# Designing a minibinder against a Desulfitobacteriaceae ferritin-like protein

The target is a ferritin-like domain-containing protein from Desulfitobacteriaceae.

Target sequence: MIRDEISMIRFFDFRGKKGIIMEKYLIRTEMEPQEIYSRLDHVQSDQLPKVRKALRKLHAFEMMAVNIYRMQITAENTDFNRLIIQAMTNEMTHVQDFQAKIYEFGSRPSPTRFFNALLGMFLGLSSRLRGKKAILAMGIWTETKAVEDYQAIISSVRWDKETLDVIKHNLDDEYHHIETLKKVLEQI

Starting binder: MTREEKLDEVRRKAARAFLRLLARMPTMTPEEIKAYLRQVARESFEALGDEDEEDLEDWEERFLGV

Predicted complex (target, then binder):
Amino acid sequence: MIRDEISMIRFFDFRGKKGIIMEKYLIRTEMEPQEIYSRLDHVQSDQLPKVRKALRKLHAFEMMAVNIYRMQITAENTDFNRLIIQAMTNEMTHVQDFQAKIYEFGSRPSPTRFFNALLGMFLGLSSRLRGKKAILAMGIWTETKAVEDYQAIISSVRWDKETLDVIKHNLDDEYHHIETLKKVLEQI
Amino acid sequence: MTREEKLDEVRRKAARAFLRLLARMPTMTPEEIKAYLRQVARESFEALGDEDEEDLEDWEERFLGV
């Protein structure tokens, strides 16, 4: 117990040896970021403007989705509330993924993300005030619009493999959200 | 102004505009709401660059239908 603070300091392992006691000083090893590096030469130069714009659009939309779910969450200990927390948390990983890709391509997040965040708060709160069916309908609508954007972006831009894999993985998540939300809506 | 300072101004203007919108919505038509949102967005983006303007145009089309 008393050794935990000292062990934390000594146990960083960043290529150099700190000592055998600090092998495990990682805050959350399961959340280690993917390697981040420049991708400017990974796509054809005529595609770079399209790549940057597409990533900014996806990132800004995910910002809206996160804020929709965030405003729908309550303090209640219910399976319904846990479902919405789970959806919000998953969309936060999409925000992180696309923001990292934006920087890898030498771009910056769009200022429209601010409007999307506020719009998301409005839509999320209004649906929460209308009840569970409205909450679920808003989530289904949001994820359906996301799928449309993902599909258009995948088909219209020639991506490098690694970025396309991220986009497709996150698209698959959106299909799962739609399926889950629809099943719950059928039950109530 | 630096880009960071300009973006902070955009965020503050957007937040104030949405609060005003919440207060006024019961007396506004859908067309008035759209016009207000477009005006706020255009004023907020005034000092930003061409890439940001392109994103604003896409945002307006997506959410305001213009």
């Amino acid at each position: 117990m008393i050794r935990d603070e000292i062990s934390m300091i000594r146990f960083f392992d960043f290529r150099g040896k700190k000592g055998i006691i600090m092998e495990k000083y990682l805050i959350r090893t399961e959340m280690e970021p993917q390697e981040i590096y420049s991708r400017l030469d990974h796509v054809q130069s005529d595609q770079l403007p399209k790549v940057r714009k597409a990533l900014r659009k996806l990132h800004a939309f995910e910002m809206m989705a996160v804020n929709i779910y965030r405003m729908q969450i309550t303090a209640e200990n219910t399976d319904f509330n846990r479902l919405i927390i789970q959806a919000m948390t998953n969309e936060m990983t999409h925000v992180q993924d696309f923001q990292a890709k934006i920087y890898e391509f030498g771009s910056r997040p769009s200022p429209t993300r601010f409007f999307n965040a506020l719009l998301g708060m409005f839509l999320g709160l209004s649906s929460r005030l209308r009840g569970k069916k409205a909450i679920l309908a808003m989530g289904i609508w949001t994820e359906t619009k996301a799928v449309e954007d993902y599909q258009a972006i995948i088909s219209s831009v020639r991506w490098d493999k690694e970025t396309l894999d991220v986009i497709k993985h996150n698209l698959d998540d959106e299909y799962h959200h739609i399926e889950t939300l629809k099943k719950v809506l059928e039950q109530i | 102004m630096t880009r960071e300072e300009k973006l902070d101004e955009v965020r503050r203007k957007a937040a104030r505009a949405f609060l005003r919108l919440l207060a006024r919505m019961p007396t506004m038509t859908p067309e008035e709401i759209k016009a207000y949102l477009r005006q706020v967005a255009r004023e907020s983006f005034e000092a930003l660059g061409d890439e940001d303007e392109e994103d604003l145009e896409d945002w307006e089309e997506r959410f305001l239908g213009v």

All structures and binding effects here come from computer modelling, not measurement.

## The binder's termini and nonpolar face

The first candidate, R3K/R62W, underperforms the starting design badly in silico. Binder Arg3 only grazes the target, whereas Arg62 forms a salt bridge with target Asp149 and a hydrogen bond to the backbone of Lys145. Losing that charge is the likelier problem, though the replacements come together and yield no reliable pose. The start remains the incumbent, the best design so far.

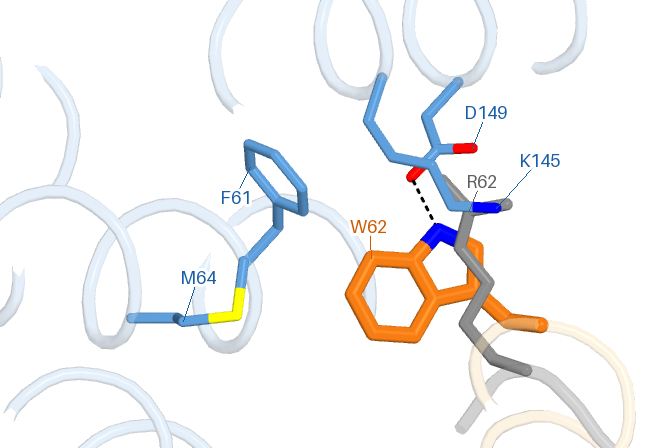
R62W near target Lys145 and Asp149, with the old side chain gray, the new one orange and target residues blue. Each close-up shows one of several predicted models, with close polar atoms joined by dashes; a bond that most other predictions lack is treated as absent in the text.

V10A/L56S is expected to be a much weaker binder. Val10 on helix 1 rests against target Phe114, and Leu56 on helix 3 brushes target Thr112. Both replacements remove nonpolar surface, but without a dependable structure neither can be singled out.

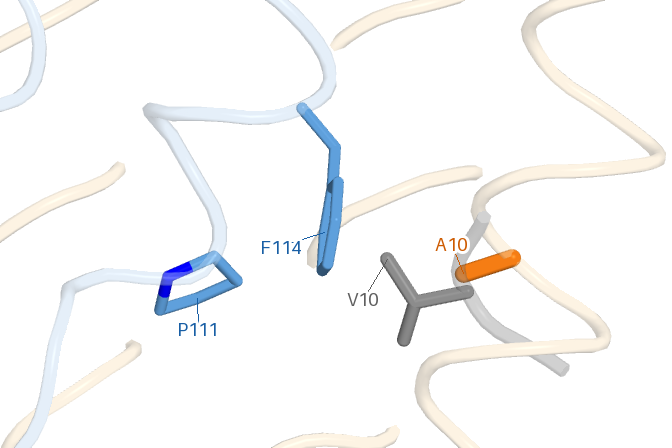
V10A beside target Pro111 and Phe114.

With L22A/E53P, the design falls far below the incumbent in silico and cannot be placed convincingly. Alanine could lose Leu22's contact with target Phe122. Binder Glu53 has no persistent partner, but proline there might disturb helix 3.

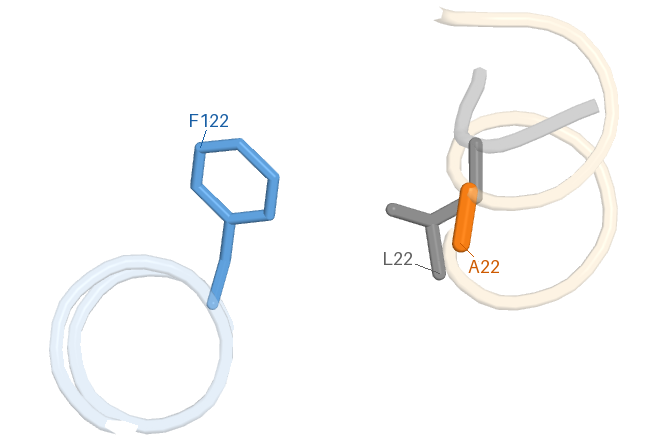
L22A beside target Phe122.

L48A/L56H also underperforms heavily in silico. Leu48 on helix 2 covers target Pro111, which alanine would struggle to reach, while histidine puts a polar ring near target Thr112. The pose is too uncertain to show which matters.

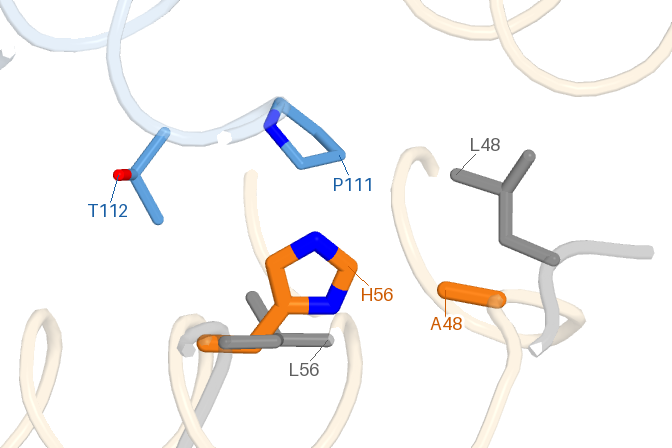
L48A and L56H near target Pro111 and Thr112.

## The start of helix 3

D52P alone is expected to make a far weaker binder. Asp52 lies against target Pro111, and the proline loses that contact. On helix 1, Val10 and Ala14 also let go of target Phe114 and Phe115, respectively. Proline's restricted backbone may change how the whole binder sits.

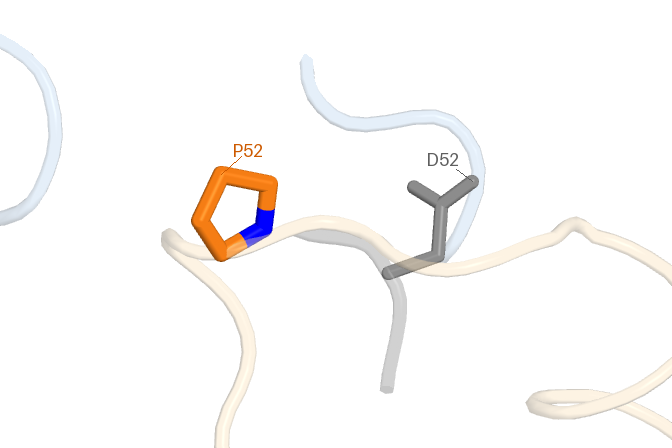
D52P, with the old binder laid onto the new pose and no target residue close enough to draw.

R11M/D52V performs about level with the incumbent in silico and is not kept. Met11 extends Arg11's contact with target Phe114 to Phe115 and Leu118, while Val52 meets Thr112 instead of Pro111. The pose shifts: binder Ala15 and Phe18 gain contacts as Leu7, Val10 and Ala14 lose some. The changes apparently cancel, so Arg11 and Asp52 are replaceable, at least together.

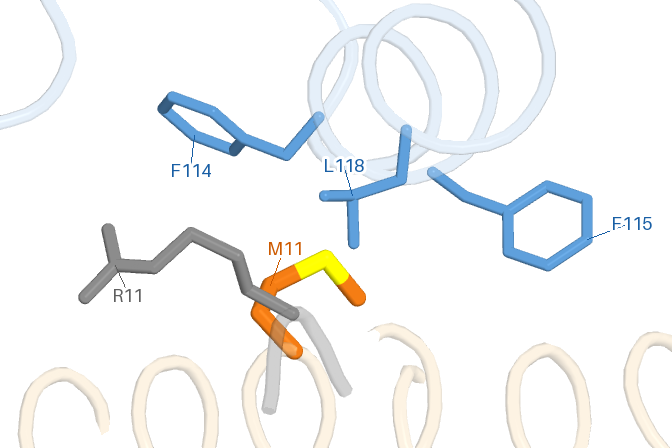
R11M near target Phe114, Phe115 and Leu118, with the old binder laid onto the new pose.

For E54Y, the expectation is a much weaker binder. Glu54 lies along target Lys53 and forms a salt bridge with it. No trustworthy pose emerges with tyrosine, but this single replacement suggests that a bulky, neutral ring is a poor substitute for the acid.

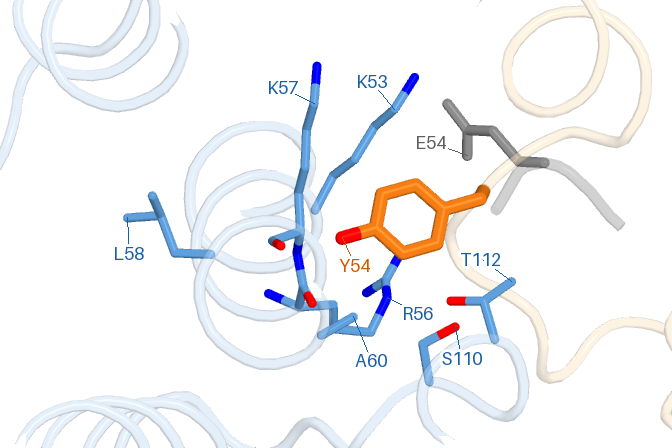
E54Y near target Lys53, Arg56 and Lys57, with the variant laid onto the earlier design's pose.

## Around the target's phenylalanines and Pro111

S44G underperforms in silico. Ser44 on helix 2 touches target Phe115 lightly, and glycine has no lasting contact. So small a loss may not be the whole explanation, since glycine also tends to destabilize helices.

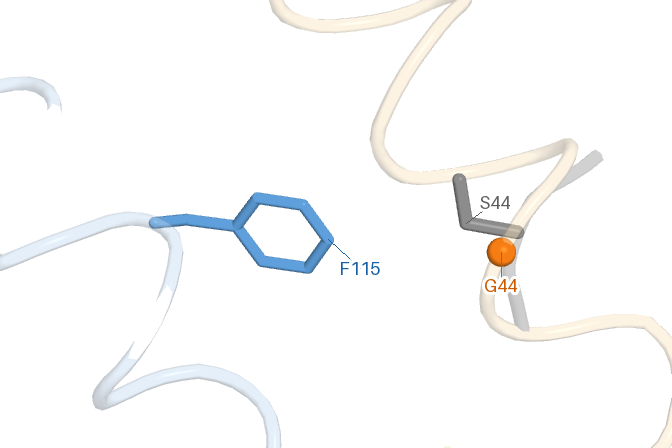
S44G beside target Phe115.

D8E/F45M outperforms the incumbent in silico and takes its place. Neither acid at position 8 engages the target consistently. Met45 keeps Phe45's contacts with target Pro111 and Phe115 but drops Thr112. Elsewhere, binder Val10 reaches Phe115, Phe18 reaches Phe122, and Arg62 adds a salt bridge to Glu148. Flexible methionine may let the surfaces settle together, although this pair alone cannot establish that.

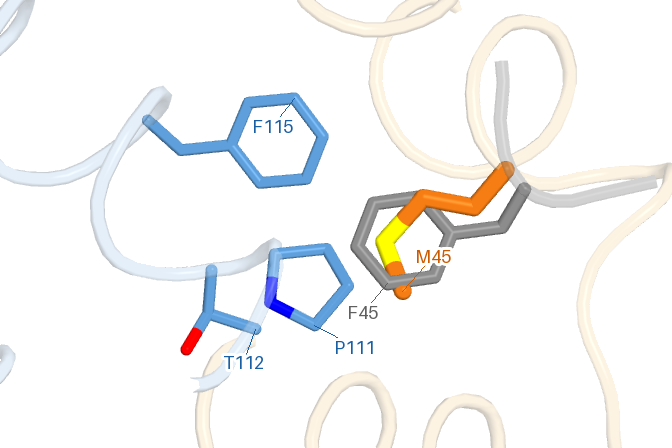
F45M among target Pro111, Thr112 and Phe115.

Predicted binding is essentially unchanged by R3L/E8D, so the incumbent stays. Leu3 touches target Arg108 as Arg3 does, and removing the clash of positive charges brings no evident benefit. Position 8 still has no steady partner, which hints that Met45 drives the previous gain.

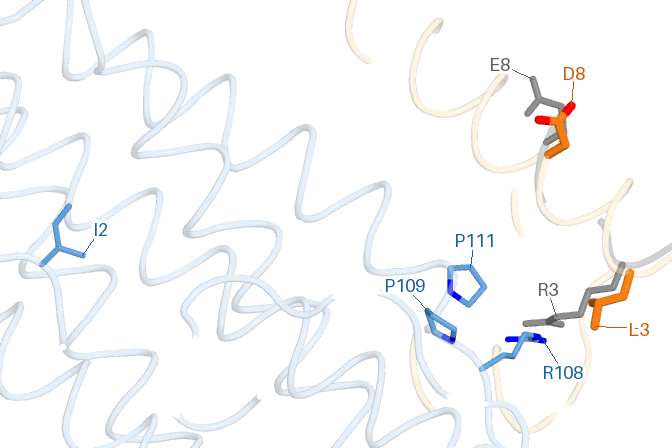
R3L and E8D, shown with target Ile2, Arg108, Pro109 and Pro111.

R11E/E54V is expected to be a far weaker binder, and its placement is unreliable. Glutamate puts a negative charge where Arg11 leans on target Phe114, while valine gives up the salt bridge to target Lys53. The latter echoes E54Y, but both replacements could contribute.

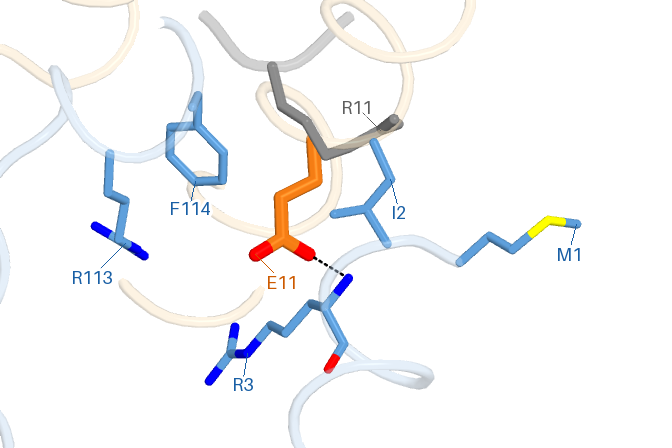
R11E near target Arg3, Arg113 and Phe114.

L22F is expected to be a stronger binder and becomes the incumbent. Like leucine, Phe22 sits against target Phe122, probably offering it a broader, aromatic surface. Binder Phe18 trades Phe122 for Phe115, and Val10 loses Phe115. The gain belongs to this replacement alone and fits the poor showing of the pair containing Ala22.

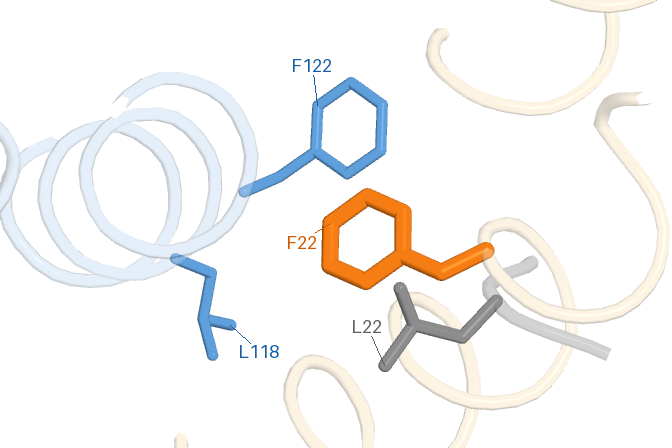
L22F beside target Leu118 and Phe122.

In silico, V10A/R11A underperforms by a wide margin. Both original side chains contact target Phe114. Ala11 still touches the ring but Ala10 does not, suggesting that two methyl groups cover it too thinly.

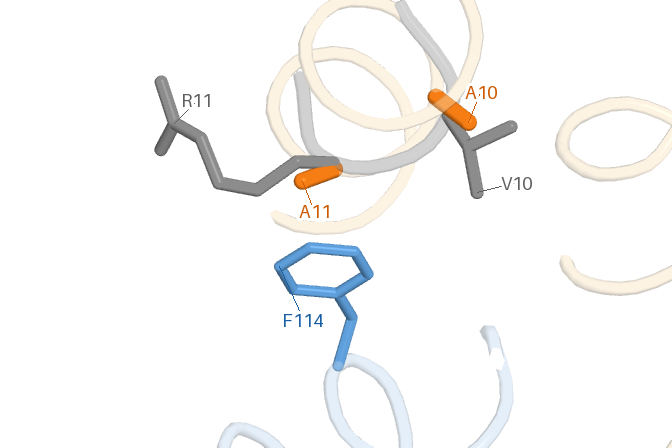
V10A and R11A beside target Phe114.

The reversal M45F gives an expected weaker binder. Phenylalanine regains target Thr112 while keeping Pro111 and Phe115, so touching more residues is no guarantee of a better fit. Because Glu8 stays, this candidate isolates position 45 and supports methionine there.

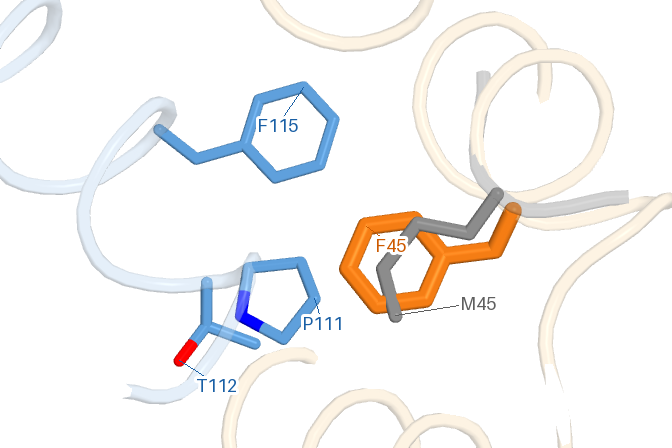
M45F among target Pro111, Thr112 and Phe115.

L7I/V10A markedly underperforms the incumbent in silico. Leu7 spans target Pro111 and Phe114, but Ile7 reaches only Phe114, and Ala10 again loses that ring. Binder Phe18 also slips off Phe115, and Asp55 stops lying against Arg56. Every candidate with Ala10 fares poorly, which implicates it, although it never appears alone.

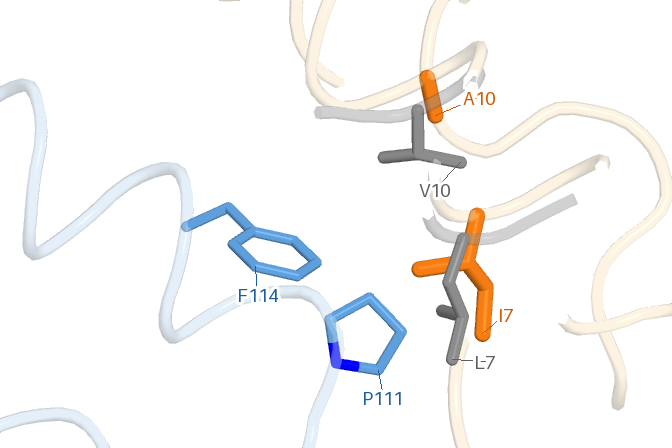
L7I and V10A near target Pro111 and Phe114.

## Helix 3 and positions outside the interface

L19A/R62F is expected to be a much weaker binder, with no credible pose. Leu19 makes no steady target contact, whereas an aromatic ring cannot reproduce Arg62's salt bridging or its hydrogen bond to target Lys145. As with R62W, suspicion falls on the lost arginine.

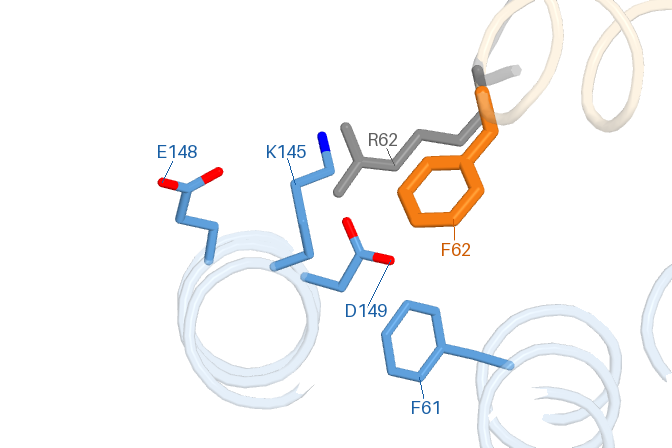
R62F near target Phe61, Lys145, Glu148 and Asp149.

E54Q/L56M underperforms in silico. Neutral Gln54 loses the salt bridge and only skims target Lys53. Met56 turns Leu56's faint contacts with target Thr112 and Phe115 into firmer ones and adds Pro111. Binder Arg3 and Val40 gain contacts too, but Val10, Ala41 and Met45 each lose one. The new packing seems not to offset the lost charge and rearrangement.

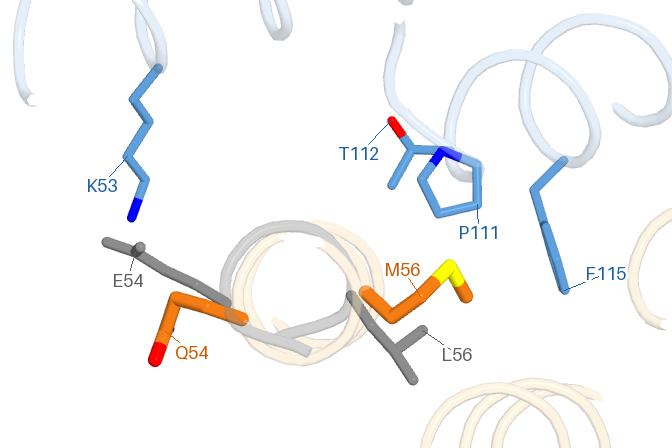
E54Q and L56M near target Lys53, Pro111, Thr112 and Phe115.

L19A/E46A outperforms the incumbent in silico and is kept. Neither position has a steady target contact before or after, so contacts do not explain the gain. Alanine's preference for helices is one possibility. The tolerance of Ala19 here further implicates R62F in the earlier pair.

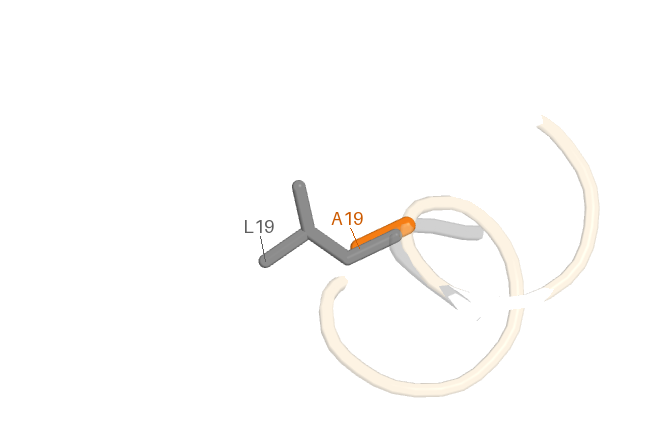
L19A, with no target residue close enough to draw.

## The complete interface

The best design carries D8E/L19A/L22F/F45M/E46A. It has a confidently modelled interface and is expected to be a far stronger binder than the start.

Final binder: MTREEKLEEVRRKAARAFARLFARMPTMTPEEIKAYLRQVARESMAALGDEDEEDLEDWEERFLGV

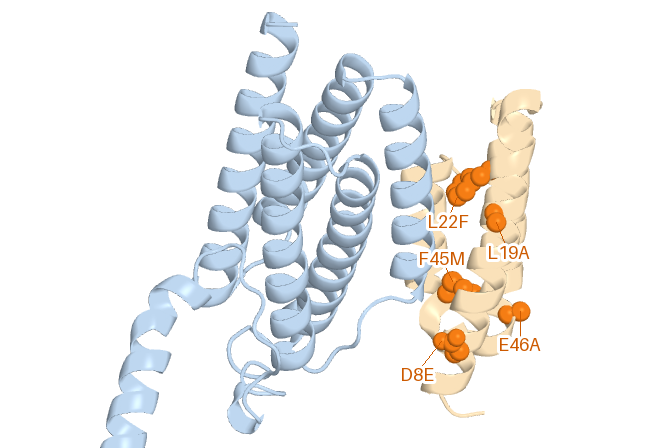
The final complex, with the target pale blue, the binder pale orange and side chains that differ from the start as orange spheres.

The predictions favor close nonpolar coverage of target Pro111, Phe114, Phe115, Leu118 and Phe122. Binder Leu7, Val10 and Arg11 cover Phe114, while Met45 and Leu48 meet Pro111. Ala14, Phe18, Ala41, Ser44, Met45 and Trp59 surround Phe115. The clearest preferences are flexible methionine over phenylalanine at 45, and phenylalanine over leucine at 22, where it meets Leu118 and Phe122.

They also favor complementary charges on helix 3: an acid at 54 for target Lys53, and arginine at 62 for target Glu148 and Asp149, though the evidence at 62 comes only from paired replacements. Binder Asp55 and Asp58 pair with target Arg56 and Lys53, respectively, and Trp59 hydrogen-bonds to Asn116, but these positions are untested.

On the computed evidence, avoid proline at 52, glycine at 44 and tyrosine at 54. Be wary too of other neutral residues at 54, aromatics at 62, and shrinking the nonpolar side chains at 10, 22 or 48.